Student: The target is an HTH merR-type domain-containing protein from the Terrabacteria group.

Target sequence: MNISEASQSSGLSIDTLRYYEKMGAIPNIKRNAHGQRDYTELDLQWIYVAKCMRQAGLSMNSLVEYVKLSQEGDTTINRRVKILKSQLDELIIKQNEIQETIELLTHKINHYDQVLQPKTKE

Starting nanobody binder, numbered sequentially: QVQLQESGGGLVQPGGSLRLSCAASGSIFDILAMGWYRQVPGKERELVATIFGEDMTYFADSARGRFTISRGNAKNTVYLQMNNLKPEDTAVYYCWSTTWLDPFEKTWGQGTQVTVSS

Predicted complex (target, then binder):
């Protein structure tokens, strides 16, 4: 499939697909006889993995390292796991911060509900 | 561990339609992609279609325009709708999946026979 079809299928812009290839966030895309990018199913797998990792919050540098290590085979599994664990720890911290904010807002809303509520005893 | 069970194969006349389904069970929460390969006896398996997540798809040239792939509501089932079937579509169709643990290694079903013959 060409870059326009890959963009439509993945939901990533053409510029994003070119950027991912340029930075190494996906492996290099083979060209057809006319010099145009020809995306295979394997290329779409790499694109989907890259898309998911970016959505999980990996920096571009971490994603590029993850892809490079993945291409080196099983000897790099421990290093790849370390990248993922680091991002997981960051997400857990963010989750805890969000939870604290939810609790603060809930408390303030409940307080205003008491102020606005008609008194039923009296 | 994911387990895959295909269904919907059978005998159909040229120009007809079939809908294959594949149900995943086991550790389905980490499924990354699902799809279909097919195999004619004596030949290597060939890709038919892949779905990544809910709606990112890829089709082999032989399937493009005639086949569609979709996920069920529970995201543990994939469907292959095959229209305008031809004798060369006759094969064993294998469902496959990948997971976040191993996004480039496929787990395979047992296969379902599709036969297109007058």
């Amino acid at each position: 499939m060409n870059i326009s079809e890959a963009s439509q299928s993945s939901g990533l812009s053409i510029d994003t697909l070119r950027y991912y290839e340029k930075m190494g966030a996906i492996p290099n895309i083979k060209r057809n006889a006319h010099g145009q990018r020809d995306y295979t199913e394997l290329d779409l797998q790499w694109i989907y993995v890259a898309k998911c990792m970016r959505q999980a919050g990996l920096s571009m540098n971490s994603l590029v390292e993850y892809v490079k290590l993945s291409q080196e085979g099983d000897t790099t599994i421990n290093r790849r796991v370390k990248i993922l664990k680091s991002q997981l720890d960051e997400l857990i911290i963010k989750q805890n911060e969000i939870q604290e904010t939810i609790e603060l807002l809930t408390h303030k809303i409940n307080h205003y509900d008491q102020v606005l509520q008609p008194k039923t005893k009296e | 561990q994911v387990q895959l069970q295909e269904s919907g194969g059978g005998l159909v006349q040229p120009g007809g339609s079939l809908r294959l389904s594949c149900a995943a069970s086991g550790s389905i929460f980490d499924i990354l992609a699902m799809g279909w390969y097919r195999q004619v006896p004596g030949k290597e398996r060939e890709l038919v279609a892949t779905i990544f997540g809910e709606d990112m798809t890829y089709f082999a040239d032989s399937a493009r325009g005639r086949f569609t792939i979709s996920r069920g509501n529970a995201k543990n089932t994939v469907y292959l709708q095959m229209n305008n079937l031809k004798p060369e579509d006759t094969a064993v169709y294998y469902c496959w999946s990948t997971t976040w643990l191993d996004p480039f290694e496929k787990t395979w079903g047992q296969g379902t026979q599709v036969t297109v013959s007058s």

Every structure and binding outcome here is a computed prediction, not a measurement.

The first step is Y58E in the binder's CDR2 loop, where the tyrosine rests against target M1, T40, E41 and L44. Is it a help, a hindrance, or neither?

Tutor: A large predicted hindrance. No reliable bound arrangement emerges. Glutamate removes a broad ring and brings negative charge near target E41, and both probably hurt. The starting sequence remains the working design.

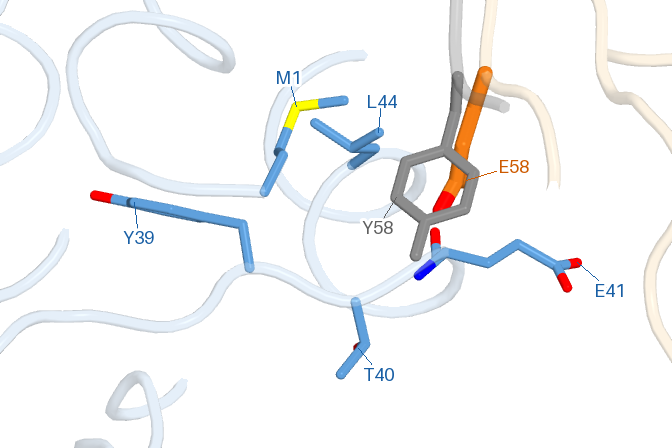
Y58E near target M1, T40, E41 and L44, with the old side chain gray, the new one orange and target residues blue. Throughout, dashed lines are the polar contacts of just the one model drawn; a bond that most other predictions lack is treated as absent in the text.

Student: Binder F104, in CDR3, touches target L42, Q45 and W46. Would switching to F104E improve binding?

Tutor: Yes, a predicted improvement, and F104E joins the working design. The glutamate makes no lasting contact, while binder W100 gains one with target Y48. The loop may settle better without the phenyl ring, but the contacts don't clearly explain the gain.

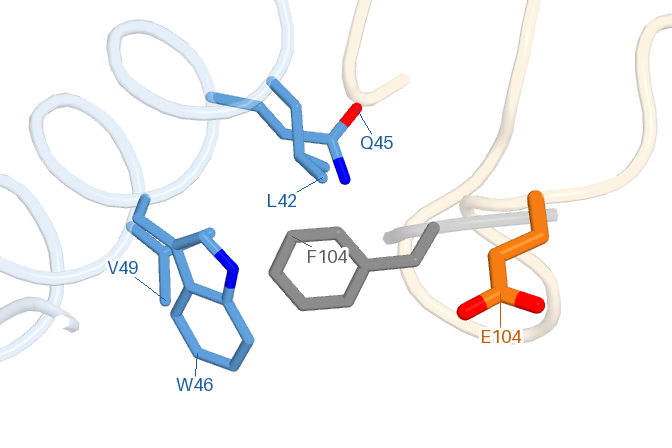
F104E beside target L42, Q45, W46 and V49.

Student: Next come T57Y, Y58F and P103E together. Binder T57 hydrogen-bonds through its backbone to target S9, Y58 covers its patch around target L44, and P103 grazes target Q45. If built, would this variant beat the working design?

Tutor: Probably not; they're predicted to be even, so it is set aside. Binder Y57 keeps the backbone bond and leans on target S9, F58 retains the tyrosine's partners, and E103 stays marginal. The interface seems little altered.

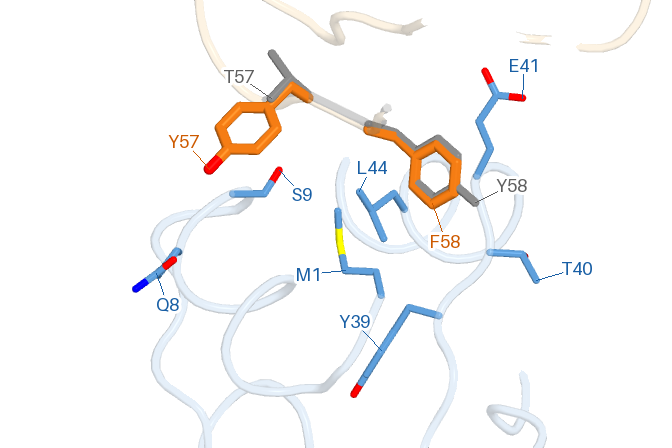
Y58F and T57Y with target M1, S9, T40, E41 and L44.

Student: Does Y58D, replacing the ring over target M1, T40, E41 and L44, leave the target bound more firmly?

Tutor: No, far less firmly in the prediction, with no trustworthy placement of the binder. Like glutamate, aspartate likely fails to cover this patch and repels target E41.

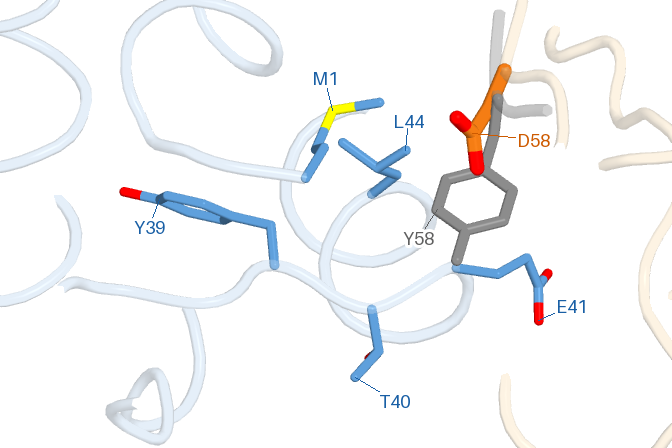
Y58D near target M1, T40, E41 and L44.

Student: Binder W100, in CDR3, lies against target Y48, V49 and C52. How would you describe the impact of W100Y?

Tutor: Strongly negative, by prediction. Tyrosine keeps only target C52, and binder R64 loses its salt bridge to target E5. New contacts elsewhere, with target V49, Q45 and R80, don't compensate. This hydrophobic surface probably needs tryptophan's larger double ring.

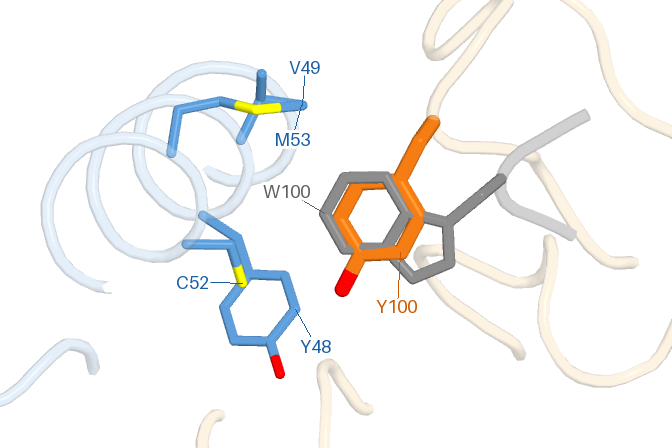
W100Y with target Y48, V49, C52 and M53.

Student: The next step combines G53Y, T57H and W96H. Binder G53 skims target Y48, T57 has its backbone bond to target S9, and W96 brushes target E41. What is your verdict?

Tutor: A large hindrance to predicted binding. Yet binder Y53 now presses on target Y48, both histidines preserve the earlier contacts, and binder E54 gains a salt bridge to target K51. The contacts don't explain the loss, and no single mutation can be blamed.

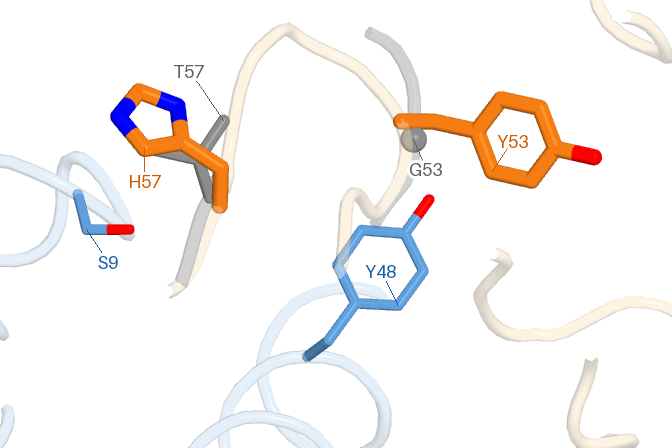
T57H and G53Y beside target S9 and Y48.

Student: Binder M56, in CDR2, nestles among target S9, S10, L44, I47 and Y48. Would M56W be an improvement?

Tutor: No, a major predicted setback. Tryptophan reaches only target S10, I47 and Y48, and binder T50, T57 and Y58 each lose a bond or contact. The rigid ring probably displaces the loop where flexible methionine fits.

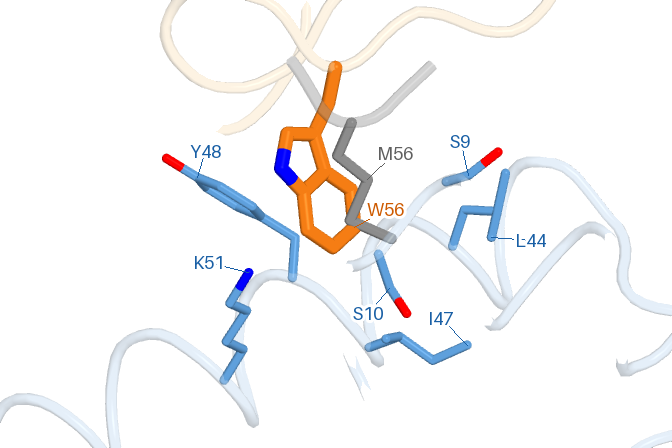
M56W among target S9, S10, L44, I47 and Y48.

Student: Now take T50N, M56Y and P103H. Binder T50 touches and hydrogen-bonds to target E41, M56 fills the site by target I47, and P103 grazes target Q45. Would this beat the working design?

Tutor: Probably not; it is expected to fall far short. There is no dependable pose from which to read contacts. Crowding at binder position 56 is plausible, but the mutations can't be separated.

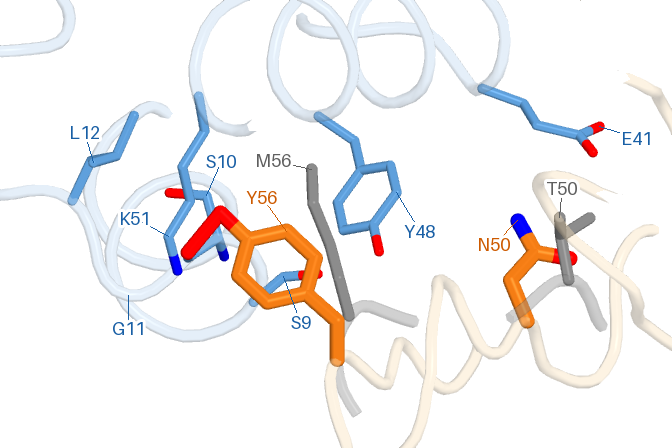
M56Y and T50N with target S9, S10, E41 and Y48.

Student: I'm curious whether T50L alone, replacing the threonine bonded to target E41, gives a firmer hold.

Tutor: No, the modelled hold is much weaker. Leucine scarcely reaches target E41, and binder Y58 loses target T40. The hydrogen bond goes too, but the trouble may be a longer side chain that fits poorly and disturbs its neighbors.

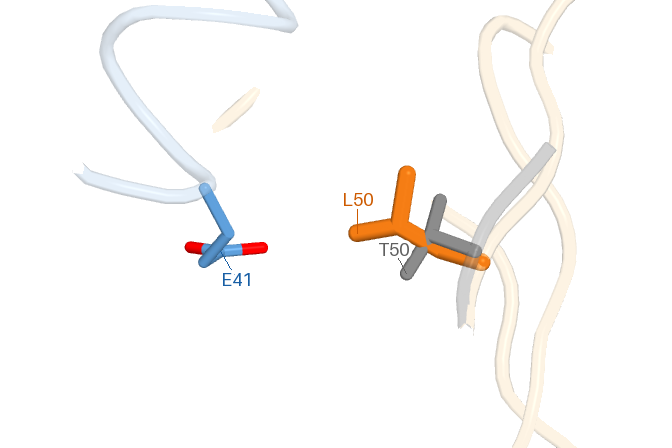
T50L beside target E41.

Student: What is the impact of T50L, G53L and M56F together? The original residues respectively bond to target E41, skim target Y48 and fill the site by target I47.

Tutor: Very negative, the prediction says. Binder L50 touches target E41, L53 makes a backbone hydrogen bond to target Y48, and F56 keeps methionine's partners. However, binder Y58 loses target T40 and E41, and the salt bridge to target E5 disappears. T50L, harmful alone, could be enough to explain this.

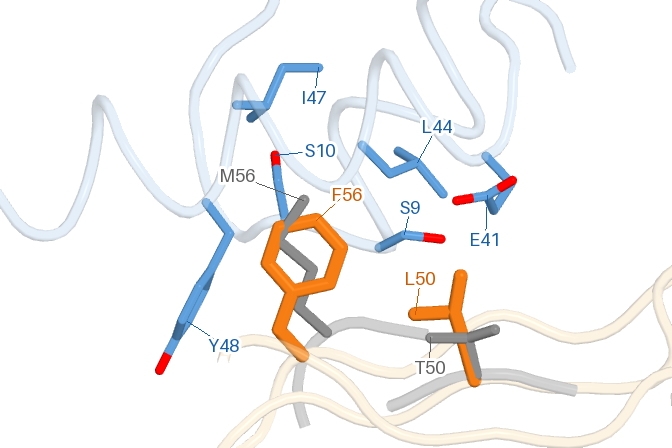
M56F and T50L with target S9, S10, E41, L44, I47 and Y48.

Student: Binder F52, in CDR2, sits against target L44, Q45 and Y48. Does F52I help, hinder, or neither?

Tutor: Neither, really, in predicted binding, so F52 stays. Isoleucine meets the same residues, suggesting that a nonaromatic hydrophobic group can serve. Binder T50 loses its contact and bond with target E41 at no net cost, so that bond looks dispensable.

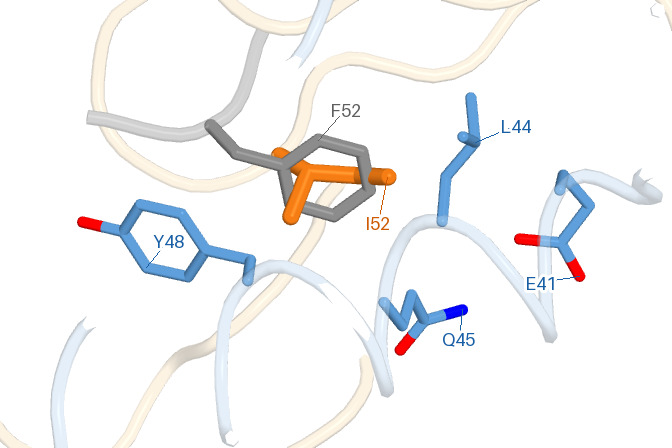
F52I near target E41, L44, Q45 and Y48.

Student: Would T50N, M56F and W100L improve the working design? They replace the residues facing target E41, the site by target I47, and target Y48, V49 and C52.

Tutor: No, a large computed setback. Binder N50 and F56 preserve the old contacts, though Y58 loses target T40. Binder L100 gives up target Y48 and C52, touching V49 and M53 and making a backbone bond to Y66. Losing tryptophan is a reasonable suspect given W100Y, but it isn't isolated here.

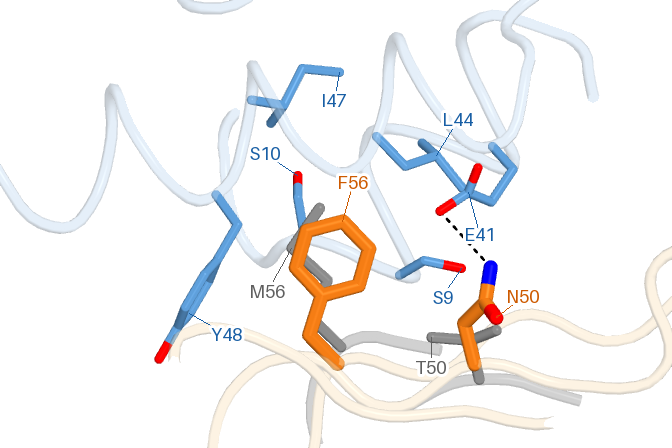
M56F and T50N with target S9, S10, E41, L44, I47 and Y48.

Student: Suppose Y58F were built alone, changing the ring over target M1, T40, E41 and L44. Would it come out ahead?

Tutor: Probably not; the predictions are level, and Y58 stays. Phenylalanine covers the same residues. Set beside the two acidic replacements, this suggests that the ring matters and its hydroxyl adds little.

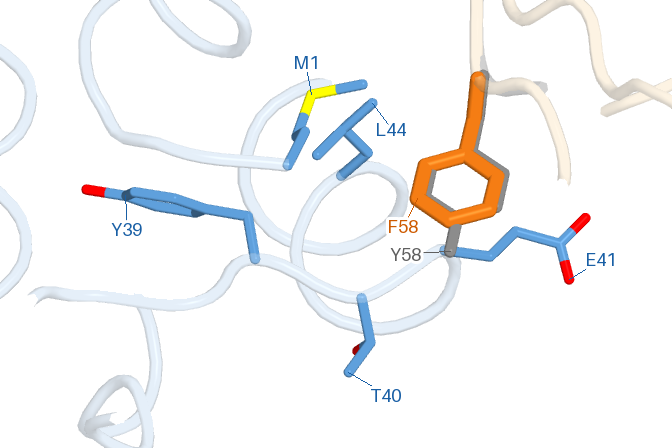
Y58F near target M1, T40, E41 and L44.

Student: Binder D102, in CDR3, has no stable partner on the target. Does D102S make binding firmer?

Tutor: Yes, firmer as modelled, and D102S joins F104E in the working design. Serine lightly touches target D74, while binder L32, F52 and W100 gain target V49, E41 and M53, respectively. Removing a negative charge near target D74 probably eases repulsion.

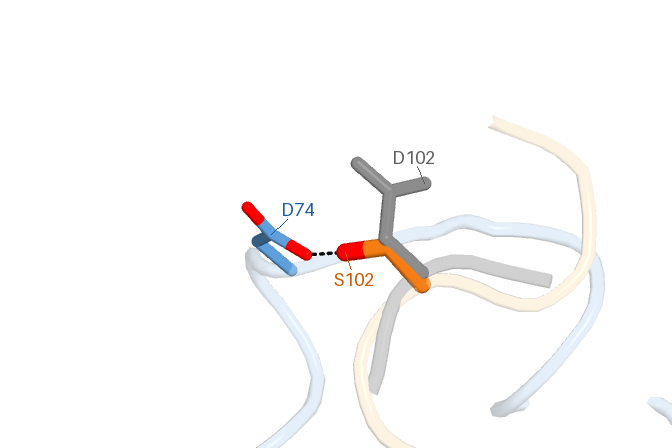
D102S near target D74, with the old binder laid onto the new pose.

Student: Next are F52Y, E104L and E105R. In the working design, binder F52 touches target E41, L44, Q45 and Y48, E104 now rests on target L42 and W46, and E105 lies near the like-charged target D74. How would you describe their impact?

Tutor: Positive, by prediction, and all three are carried forward. Binder Y52 hydrogen-bonds to the side chain and backbone of target E41 while keeping its other partners, although binder T50 loses its own bond there. Binder L104 lies on target W46, and R105 forms a salt bridge with target D74. The added hydroxyl and reversed charge both look suitable, but neither can be credited alone.

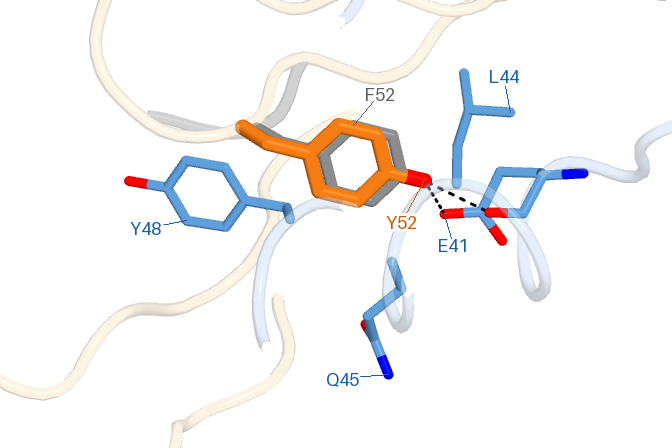
F52Y with target E41, L44, Q45 and Y48.

Student: Binder T50 now simply rests against target E41. What is your verdict on T50V?

Tutor: Neither help nor hindrance is predicted, so T50 stays. Valine keeps the contact, though binder Y52 loses its side-chain bond to target E41 and binder W96 loses touch with that residue. Valine shares threonine's compact, branched shape, which may be why it is tolerated where leucine, in an earlier working design, is not.

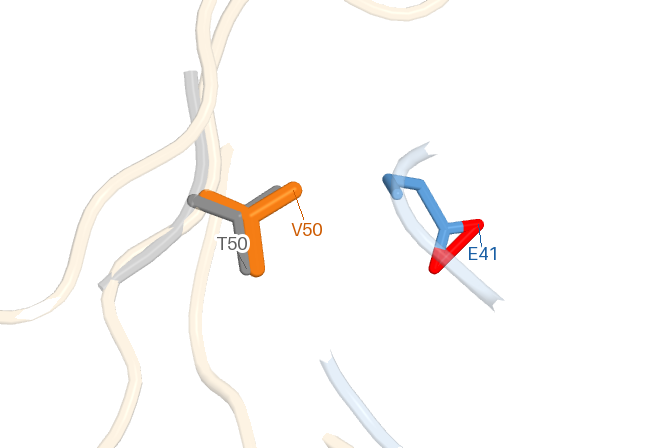
T50V beside target E41.

Student: Would R105H, replacing the arginine paired with target D74, improve things?

Tutor: No, it's a lateral change in the predictions, and R105 stays. Histidine has no persistent contact, so the salt bridge seems optional. Avoiding a negative charge here may matter more than supplying a positive one.

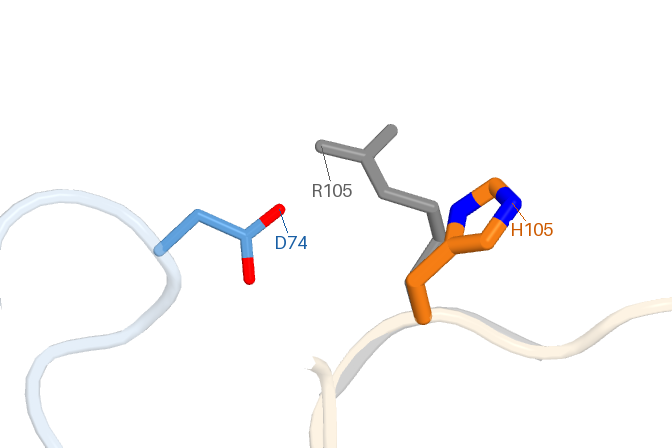
R105H near target D74.

Student: Binder L101 touches target I77 and bonds through its backbone to target R80. Would an L101A variant beat the working design?

Tutor: Probably not; they're expected to be even, and L101 stays. Alanine loses target I77 but keeps the backbone bond, suggesting that the leucine side chain contributes little.

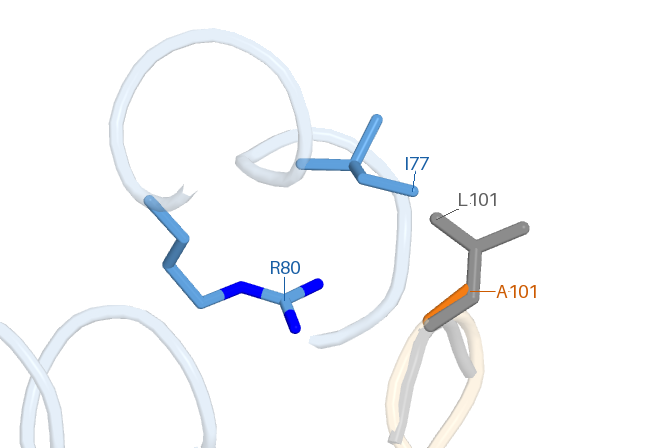
L101A with target I77 and R80.

Student: Which design is best overall?

Tutor: The one carrying F52Y, D102S, E105R and leucine in place of the original F104, reached by way of glutamate. It is predicted to bind far better than the start, with a confidently modelled interface.

Final sequence: QVQLQESGGGLVQPGGSLRLSCAASGSIFDILAMGWYRQVPGKERELVATIYGEDMTYFADSARGRFTISRGNAKNTVYLQMNNLKPEDTAVYYCWSTTWLSPLRKTWGQGTQVTVSS

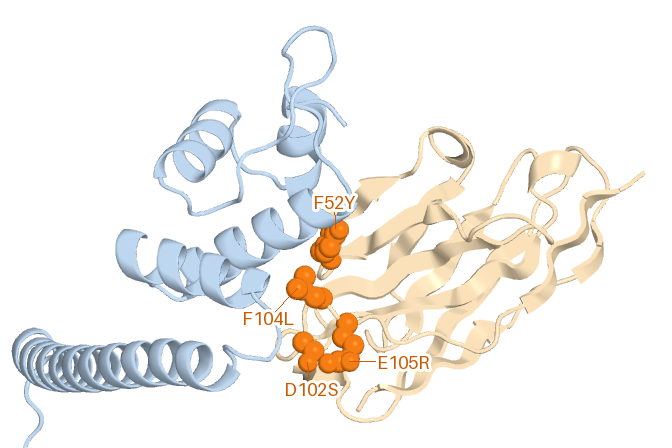
The final complex, with the target pale blue, the binder pale orange and side chains that differ from the start as orange spheres.

Student: So what does this target want from a binder?

Tutor: The predictions favor an interface carried by three binder residues: an aromatic ring at 58 over target M1, T40, E41 and L44, flexible methionine at 56 beside target I47, and tryptophan at 100 across target Y48, V49, C52 and M53. Binder position 50 suits compact threonine or valine. Position 52 accepts hydrophobic side chains, with tyrosine adding hydrogen bonds to target E41. The side chains at binder 57 and 101 seem less important, as both bond through the backbone, and 104 needs no ring.

The predictions argue against acids at binder 58, tryptophan at 56, leucine at 50 and smaller residues at 100. Near target D74, they favor clearing away the binder's negative charge, with serine at 102 and a neutral or positive side chain at 105.